Minibinder design against a NUDIX pyrophosphatase

The target is a NUDIX pyrophosphatase from the Bacteroidota/Chlorobiota group.

Target sequence: MPNIVCSIIEVCLFSFENKEPRYLMLRRSKEEPMYPDAWQIVTGSIEKNETAVQGALREMKEETGYAPQQFWVVPHMNTFYSPKQDLVHHTVVFAAQVPPRTDPVLSEEHYQFRWCTIDEAKALCVWPGQITALQIVHDFIVSGRKTAAFSGIAL

Starting binder: NNSPFSDETSIQLFKIEKLGRRASRKYGDRTPTRIAYDLVRSVLAGEISADEAMARYREQEAEFRRRRAQ

Computed backbone of the complex, before any changes:
């Protein structure tokens, strides 16, 4: 019987510019051994004795300096099976609304950021799973659909 | 690949990178990051396994910590 693990989270940060949604894209440092220079959303790991929510909030603070004004679980997970360890991995995805007209304070993991439209974010992002998550956030959470309230997380 | 974490090796390497960066932030010294990144590169080059890279990272970070304390 394979075990199920959830050790990775992703956070789609957004804000509004002139009533239009903008998504925070981060560019990995050129010195990163894995995927140098790639554009992505906030990504991190869940530490020992953390919930996924706690890990996501800690990682977004560490990588961008933001605390969210509003926070949601996104109805999307990246899932893969690791046959060597007989593990099923789930990556939990969150969305966070952050204060407008502010910029992130990056860690050494990223050297560049950009506030993107949905189309710009999808064009920059190298990961199909993150592209899918960005689209779902845009269509369901940012658009103000009534069902988005069911995904909200009380802070 | 659908995400940066599409296999167990990638997850292990990401965790080594995070350990290195966090230690460097704690000590105000980029040496743990350089240790972590070199080990990750060795795994990507097929020279060592991710399990061995994690073990070597922990050993080398502990040695760095001991030398720094003296």
């Amino acid at each position: 019987m394979p075990n199920i693990v959830c050790s990775i989270i992703e956070v789609c940060l957004f804000s509004f510019e002139n009533k239009e949604p903008r998504y925070l894209m981060l560019r990995r440092s050129k010195e990163e051994p894995m995927y140098p220079d790639a554009w992505q959303i906030v990504t991190g790991s869940i530490e020992k004795n953390e919930t996924a929510v706690q890990g996501a909030l800690r990682e977004m603070k560490e990588e961008t300096g933001y605390a969210p004004q509003q926070f949601w679980v996104v109805p999307h997970m990246n899932t893969f099976y690791s046959p060597k360890q007989d593990l099923v991995h789930h990556t939990v995805v969150f969305a966070a609304q952050v204060p407008p007209r502010t910029d992130p304070v990056l860690s050494e993991e990223h050297y560049q950021f950009r506030w993107c439209t949905i189309d710009e974010a999808k064009a920059l992002c190298v990961w199909p799973g993150q592209i899918t998550a960005l689209q779902i956030v845009h269509d369901f959470i940012v658009s103000g659909r009534k069902t988005a309230a069911f995904s909200g997380i009380a802070l | 690949n659908n995400s940066p974490f599409s296999d167990e090796t990638s997850i292990q390497l990401f965790k080594i990178e995070k350990l290195g960066r966090r230690a460097s932030r704690k000590y105000g010294d980029r040496t743990p990051t350089r240790i972590a990144y070199d080990l990750v590169r060795s795994v990507l080059a097929g020279e060592i396994s991710a399990d061995e890279a994690m073990a070597r990272y922990r050993e080398q970070e502990a040695e760095f910590r001991r030398r720094r304390a003296q």

All structures and outcomes here come from a computational model and are predictions that no measurement has verified.

Variant 1. The starting binder, which is the first template, is changed by Y37I, with no net effect on predicted binding. Y37, in the binder's second helix, lies against the target's E31, E32 and P33 loop and hydrogen-bonds to E32. Isoleucine loses E32 but still meets the other two, which suggests that nonpolar bulk can stand in for the tyrosine. The template is unchanged.

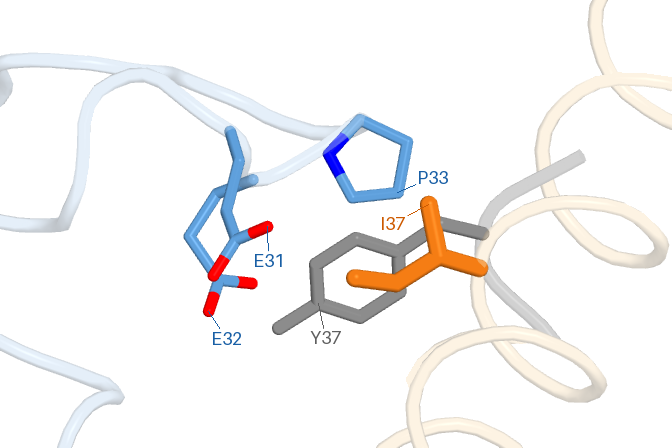
Y37I beside target E31, E32 and P33, with the old side chain gray, the new one orange and target residues blue, as in all close-ups. Each close-up shows one of several predicted models, with close polar atoms joined by dashes; the discussion ignores those that don't recur across predictions.

Variant 2. It would seem that K15H with R41V leaves predicted affinity about where it was. In the first helix, K15 only grazes target S7, whereas histidine hydrogen-bonds to S7 and S45 and touches I8. In the second, V41 stays against target P33 but lacks the arginine's hydrogen bond to the E31 backbone. Gain and loss may cancel, and neither replacement is kept.

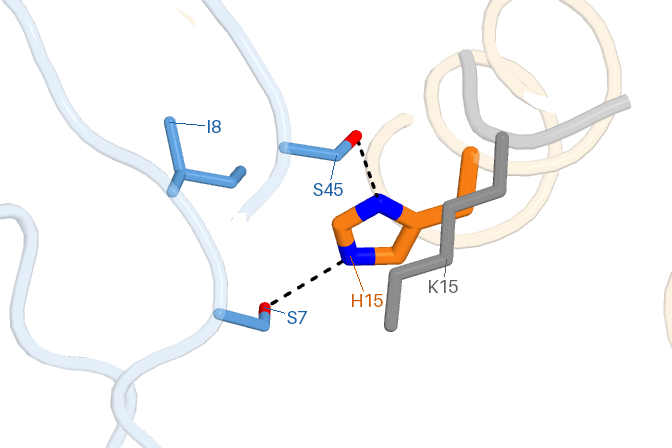
K15H with target S7, I8 and S45.

Variant 3. When P4L, S6M and R22E are applied, binding should persist roughly unchanged. In the binder's N-terminal loop, L4 adds target Y35 to the proline's contact with W127, while position 6 remains marginal to F80. In the first helix, R22 gives up salt bridges to target E47 and E62 for a glutamate near the like-charged E47 and E59. The contacts do not clearly explain why this reversal is tolerated. The template stays.

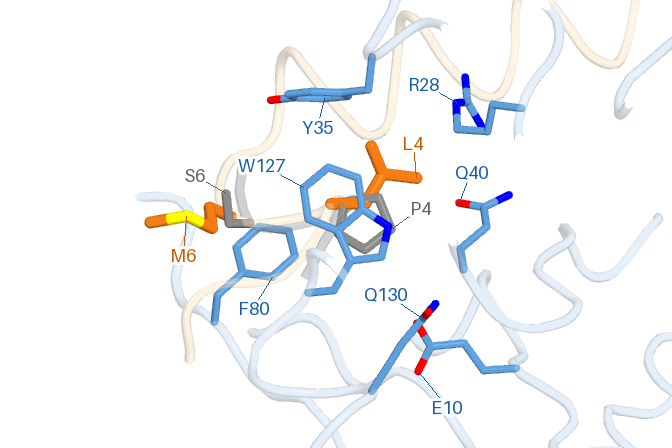
P4L and S6M with target E10, R28, Y35, Q40, F80, W127 and Q130.

Variant 4. With K18A, R22G and R25S, predicted binding comes out weaker than for the template. All three remove positive charge from the first helix. K18 loses its salt bridges to target E59, E63 and E109, R22 those to E47 and E62, and R25 its bridge to E62. Leaving this acidic patch without these partners is a plausible cause, and glycine may also loosen the helix. The set is dropped.

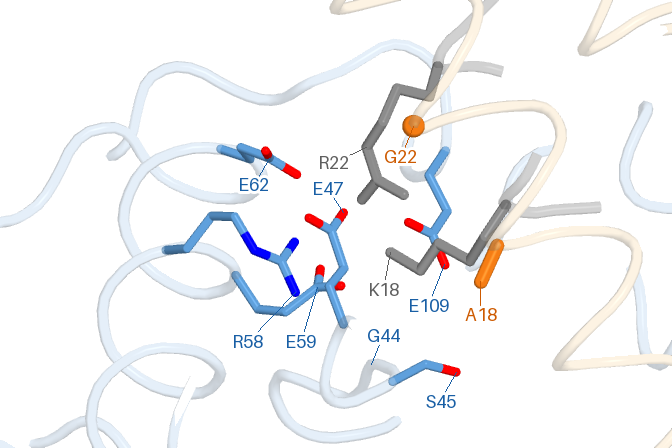
K18A and R22G with target G44, S45, E47, R58, E59, E62 and E109.

Variant 5. Consider E8R, which is expected to make little difference to binding. Binder E8, early in the first helix, rests against target Q85 and hydrogen-bonds to H89. Arginine keeps only the Q85 contact, so the hydrogen bond appears dispensable in this template. E8 is retained.

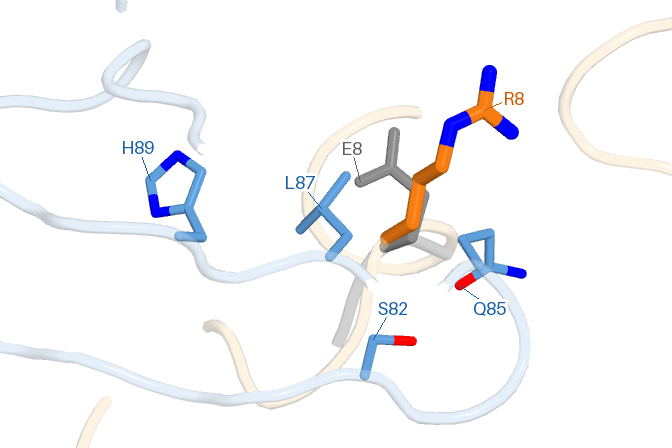
E8R with target S82, Q85, L87 and H89.

Variant 6. The complex formed by the binder bearing Q12K, K15R and R25A is predicted to be tighter than with the template. Their own contacts in the first helix hardly explain this: position 12 stays clear of the target, R15 only skims S7, S45 and I46, and A25 forfeits the bridge to E62. Nearby, binder F14 trades target I8 and G44 for M34 and Y35, and binder E17 gains a hydrogen bond to the M34 backbone, so the helix may sit better. All three enter the template.

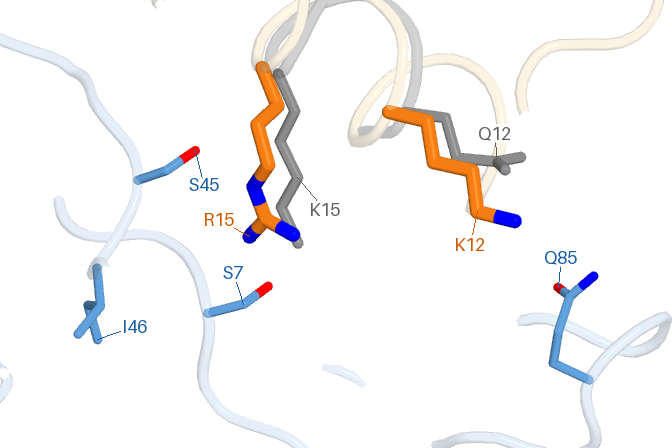
K15R and Q12K with target S7, S45, I46 and Q85.

Variant 7. The binder is changed by S3L, R22K and R41Y, and the computed result is impaired binding. L3 reaches target N78, P128 and G129, where serine only brushed W127. However, K22 keeps the bridges to target E47 and E62 without the one R22 now makes to E59, and Y41 loses the hydrogen bond to the E31 backbone. Earlier replacements at 22 and 41 were tolerated in other combinations, so the cause is uncertain. None is adopted.

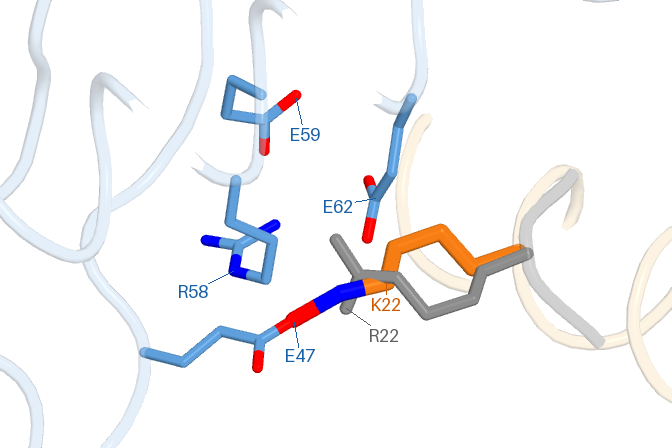
R22K with target E47, R58, E59 and E62.

Variant 8. It would seem that S10L with E17A, both in the first helix, leaves predicted affinity higher. L10 makes only glancing contact with target M34 and Y35. E17 had a salt bridge to target R28 and a hydrogen bond to the M34 backbone, but also sat near the negative E32. Alanine gives up these bonds and removes the repulsion. That relief, or a more nonpolar surface beside M34, may account for the gain. The pair is carried forward.

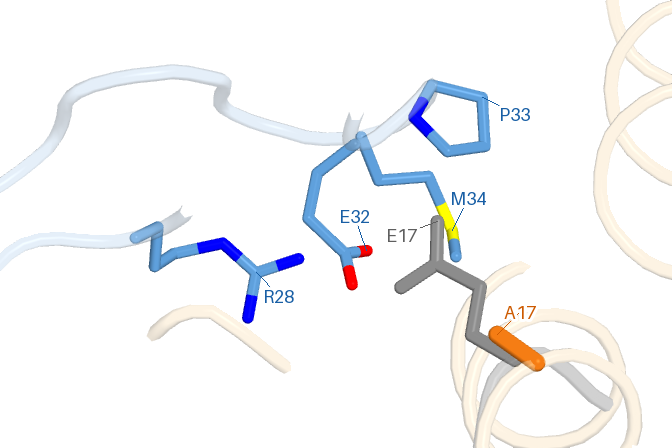
E17A with target R28, E32, P33 and M34.

Variant 9. When F5P is applied, the modelled hold on the target weakens. F5, in the N-terminal loop, lays its ring against target I8, T43, G44 and F80, and proline keeps none of this. Binder N2 also loses its backbone hydrogen bond to target G129, and P4 leaves W127. The phenyl ring seems to anchor the loop in this template, and F5 stays.

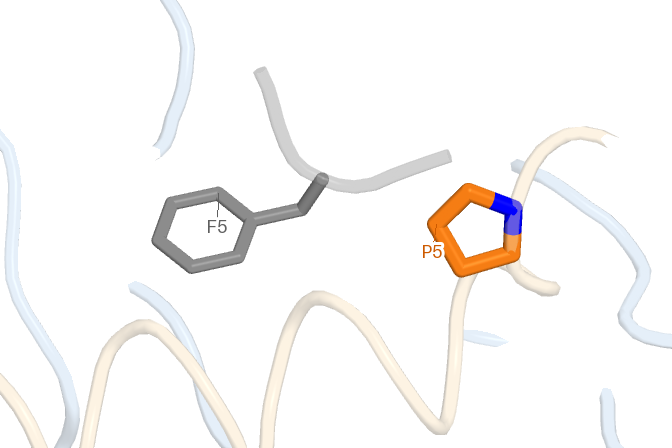
F5P, with the old binder laid onto the new pose and no target residue near enough to draw.

Variant 10. With N1H and V40T, computed binding comes out weaker than for the template. Position 1 is peripheral with either side chain. In the second helix, T40 meets target P33 and M34 just as valine does, so the contacts say little. A hydroxyl against these nonpolar residues may be the cost, though the replacements are not tested separately. Both are discarded.

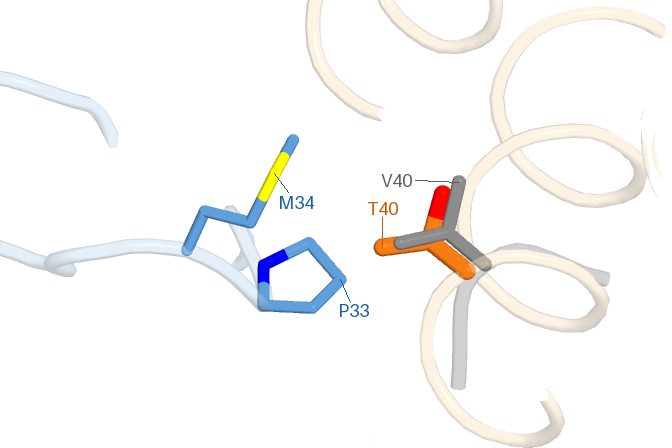
V40T with target P33 and M34.

Variant 11. Take S3N, F5M and L44V, which together are predicted to hurt binding greatly. Position 3 loses its faint contacts, and flexible M5 does not hold the phenyl ring's place on the target. N2 and P4 again come away from target G129 and W127. In the second helix, the shorter V44 no longer reaches target P33. Losing nonpolar contact at both ends of the interface may explain the large drop. The template stands.

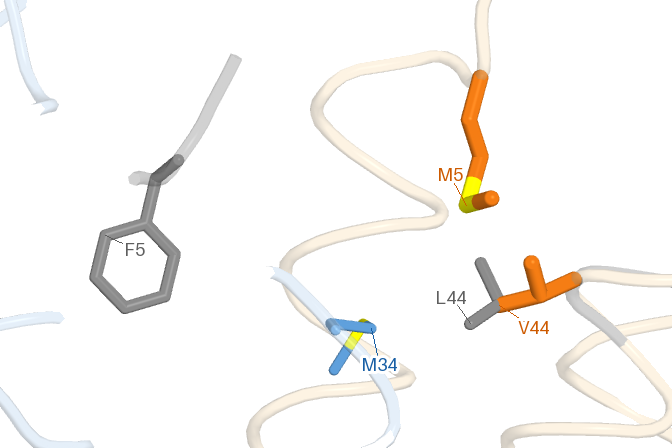
F5M and L44V with target M34, the old binder laid onto the new pose.

Variant 12. The complex with the binder bearing Y37N is likely looser than with the template. Asparagine hydrogen-bonds to the backbone of target E31 and still touches P33, but the ring's broad contact with E31 and E32 is gone, and binder L44 slips off P33. Since isoleucine was tolerated here, nonpolar bulk probably matters more than a hydrogen bond. Y37 is kept.

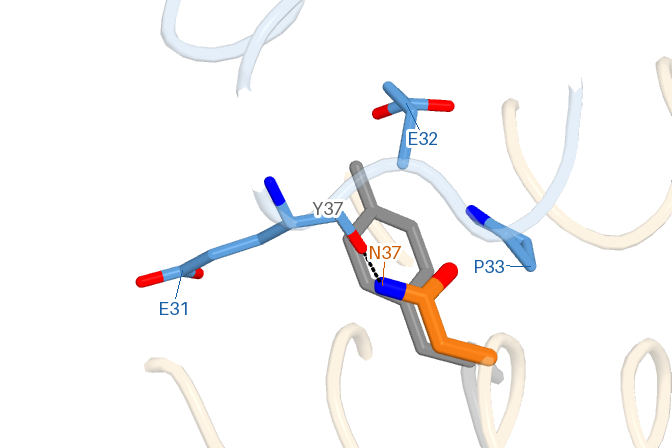
Y37N with target E31, E32 and P33.

Variant 13. The binder is changed by F5V, L13F and R22N, and predicted binding is severely impaired. In the template, F5 covers the patch around target I8, L13 leans on M34, and R22 pairs with E47 and E62. The variant cannot be placed reliably on the target, so its contacts are unknown and no single replacement can be blamed. It is set aside.

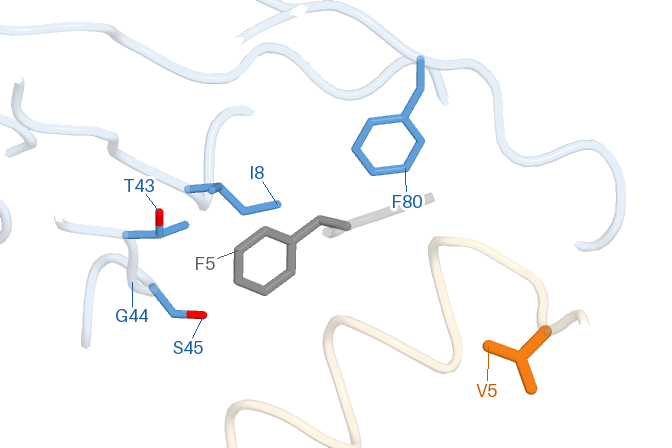
F5V with target I8, T43, G44, S45 and F80, the variant laid onto the earlier design's pose.

Variant 14. It would seem that F5Y, D7A and E8R leave predicted affinity lower. A7 gains contact with target F80 and H89, while R8 loses Q85 and H89. Y5 does not settle on the target, and the N2 and P4 contacts go too. E8R alone was neutral in the starting binder, so suspicion falls on the tyrosine, whose hydroxyl may not suit the phenyl ring's site. The template is unchanged.

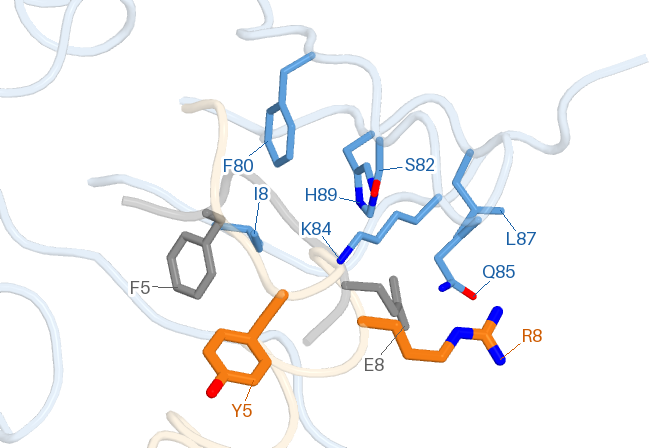
E8R and F5Y with target I8, F80, S82, K84, Q85, L87 and H89.

Variant 15. When I11N and L13V are applied to the first helix, binding should weaken sharply. I11 sits against target I8, F80 and H89, and asparagine lets go of them all. Binder N2, P4 and F5 lose contacts as well. V13 still meets target M34, so the likelier cause is a polar side chain facing the largely hydrophobic site at position 11. Neither is kept.

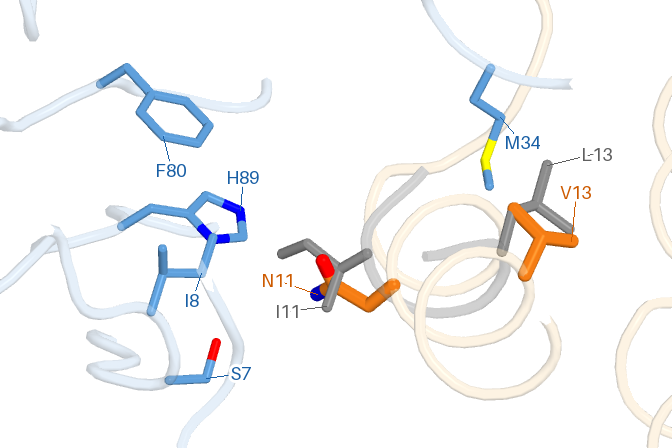
I11N and L13V with target S7, I8, M34, F80 and H89.

Variant 16. With S3R and L44V, predicted binding comes out far weaker than for the template. S3 has only fleeting contact with target E10, F80 and W127, and arginine makes no lasting contact. V44 again falls short of target P33. Both variants with L44V fare very poorly, which suggests that leucine's reach matters, although both also alter position 3. The pair is dropped.

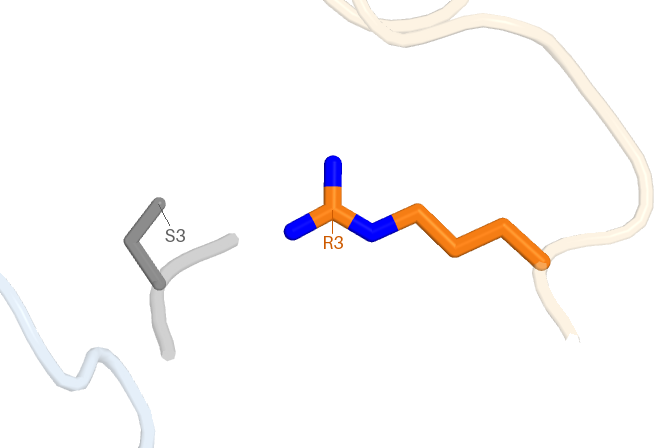
S3R, with the old binder laid onto the new pose and no target residue near enough to draw.

Variant 17. Consider R22V with Y37H, a pair expected to hurt binding badly. V22 abandons the salt bridges to target E47 and E62. H37 stays against target E32 and P33 and hydrogen-bonds to the E31 backbone, as asparagine did. A smaller, more polar residue at 37 may again be costly, and valine is a poor helix former, but their shares cannot be separated. The template stays.

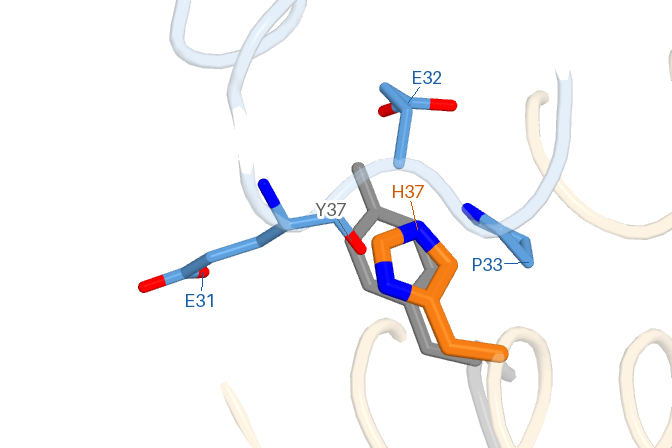
Y37H with target E31, E32 and P33.

Variant 18. The complex with the binder bearing D7P is likely tighter than with the template. Binder D7 only brushes target F80, whereas proline rests against F80 and S82. Binder E8 gains a hydrogen bond to S82 and closer contact with L87 and H89. Proline suits the start of a helix and offers the aromatic F80 a nonpolar face. This apparently outweighs the loss of the N2, P4 and F5 contacts with target G129, W127 and I8. D7P is kept.

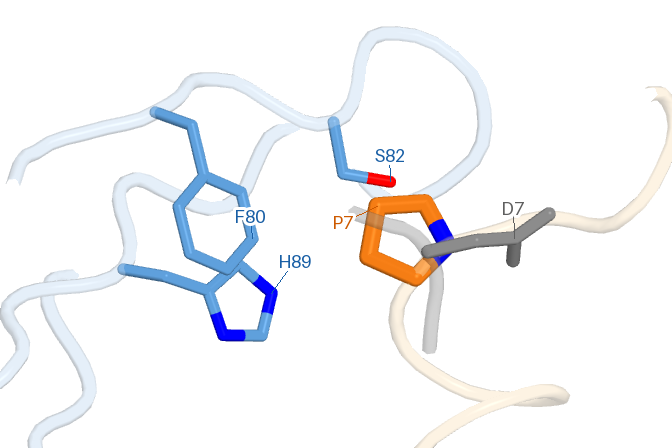
D7P with target F80, S82 and H89.

Variant 18 is the best design overall. It carries D7P, S10L, Q12K, K15R, E17A and R25A, and is predicted, with a confidently modelled interface, to bind far better than the starting binder.

Final binder: NNSPFSPETLIKLFRIAKLGRRASAKYGDRTPTRIAYDLVRSVLAGEISADEAMARYREQEAEFRRRRAQ

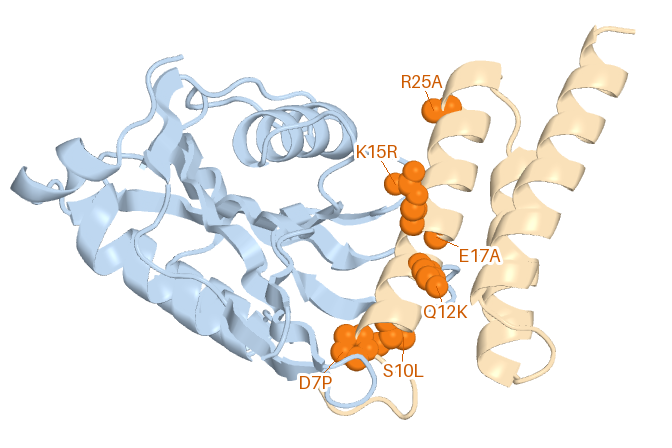
The final complex, with the target pale blue, the binder pale orange and side chains that differ from the start as orange spheres.

The predictions favor a binder that covers two largely nonpolar sites and answers the target's glutamates with positive charge. At the target strands bearing I8, F80 and H89, they favor proline at binder position 7 and a hydrophobic residue at 11, with E8 supplying hydrogen bonds. Around target P33, M34 and Y35, the final binder uses L13, F14, Y37, V40 and L44. Position 37 appears to need nonpolar bulk, and on less direct evidence 40 prefers a nonpolar side chain and 44 the length of leucine.

Binder K18 and R22 serve the acidic patch of target E47, E59, E62 and E63, while R21 and R30 pair with E31, E32, E108 and E109. Some of this charge is expendable, including R25, and the acid at binder position 17 can go too.

The predictions argue against stripping positions 18, 22 and 25 of charge together, putting polar residues at 11, 37 or 40, and shortening L44. They also favor leaving F5 alone: every variant that replaces it fares worse, although it is not among the final design's main contacts.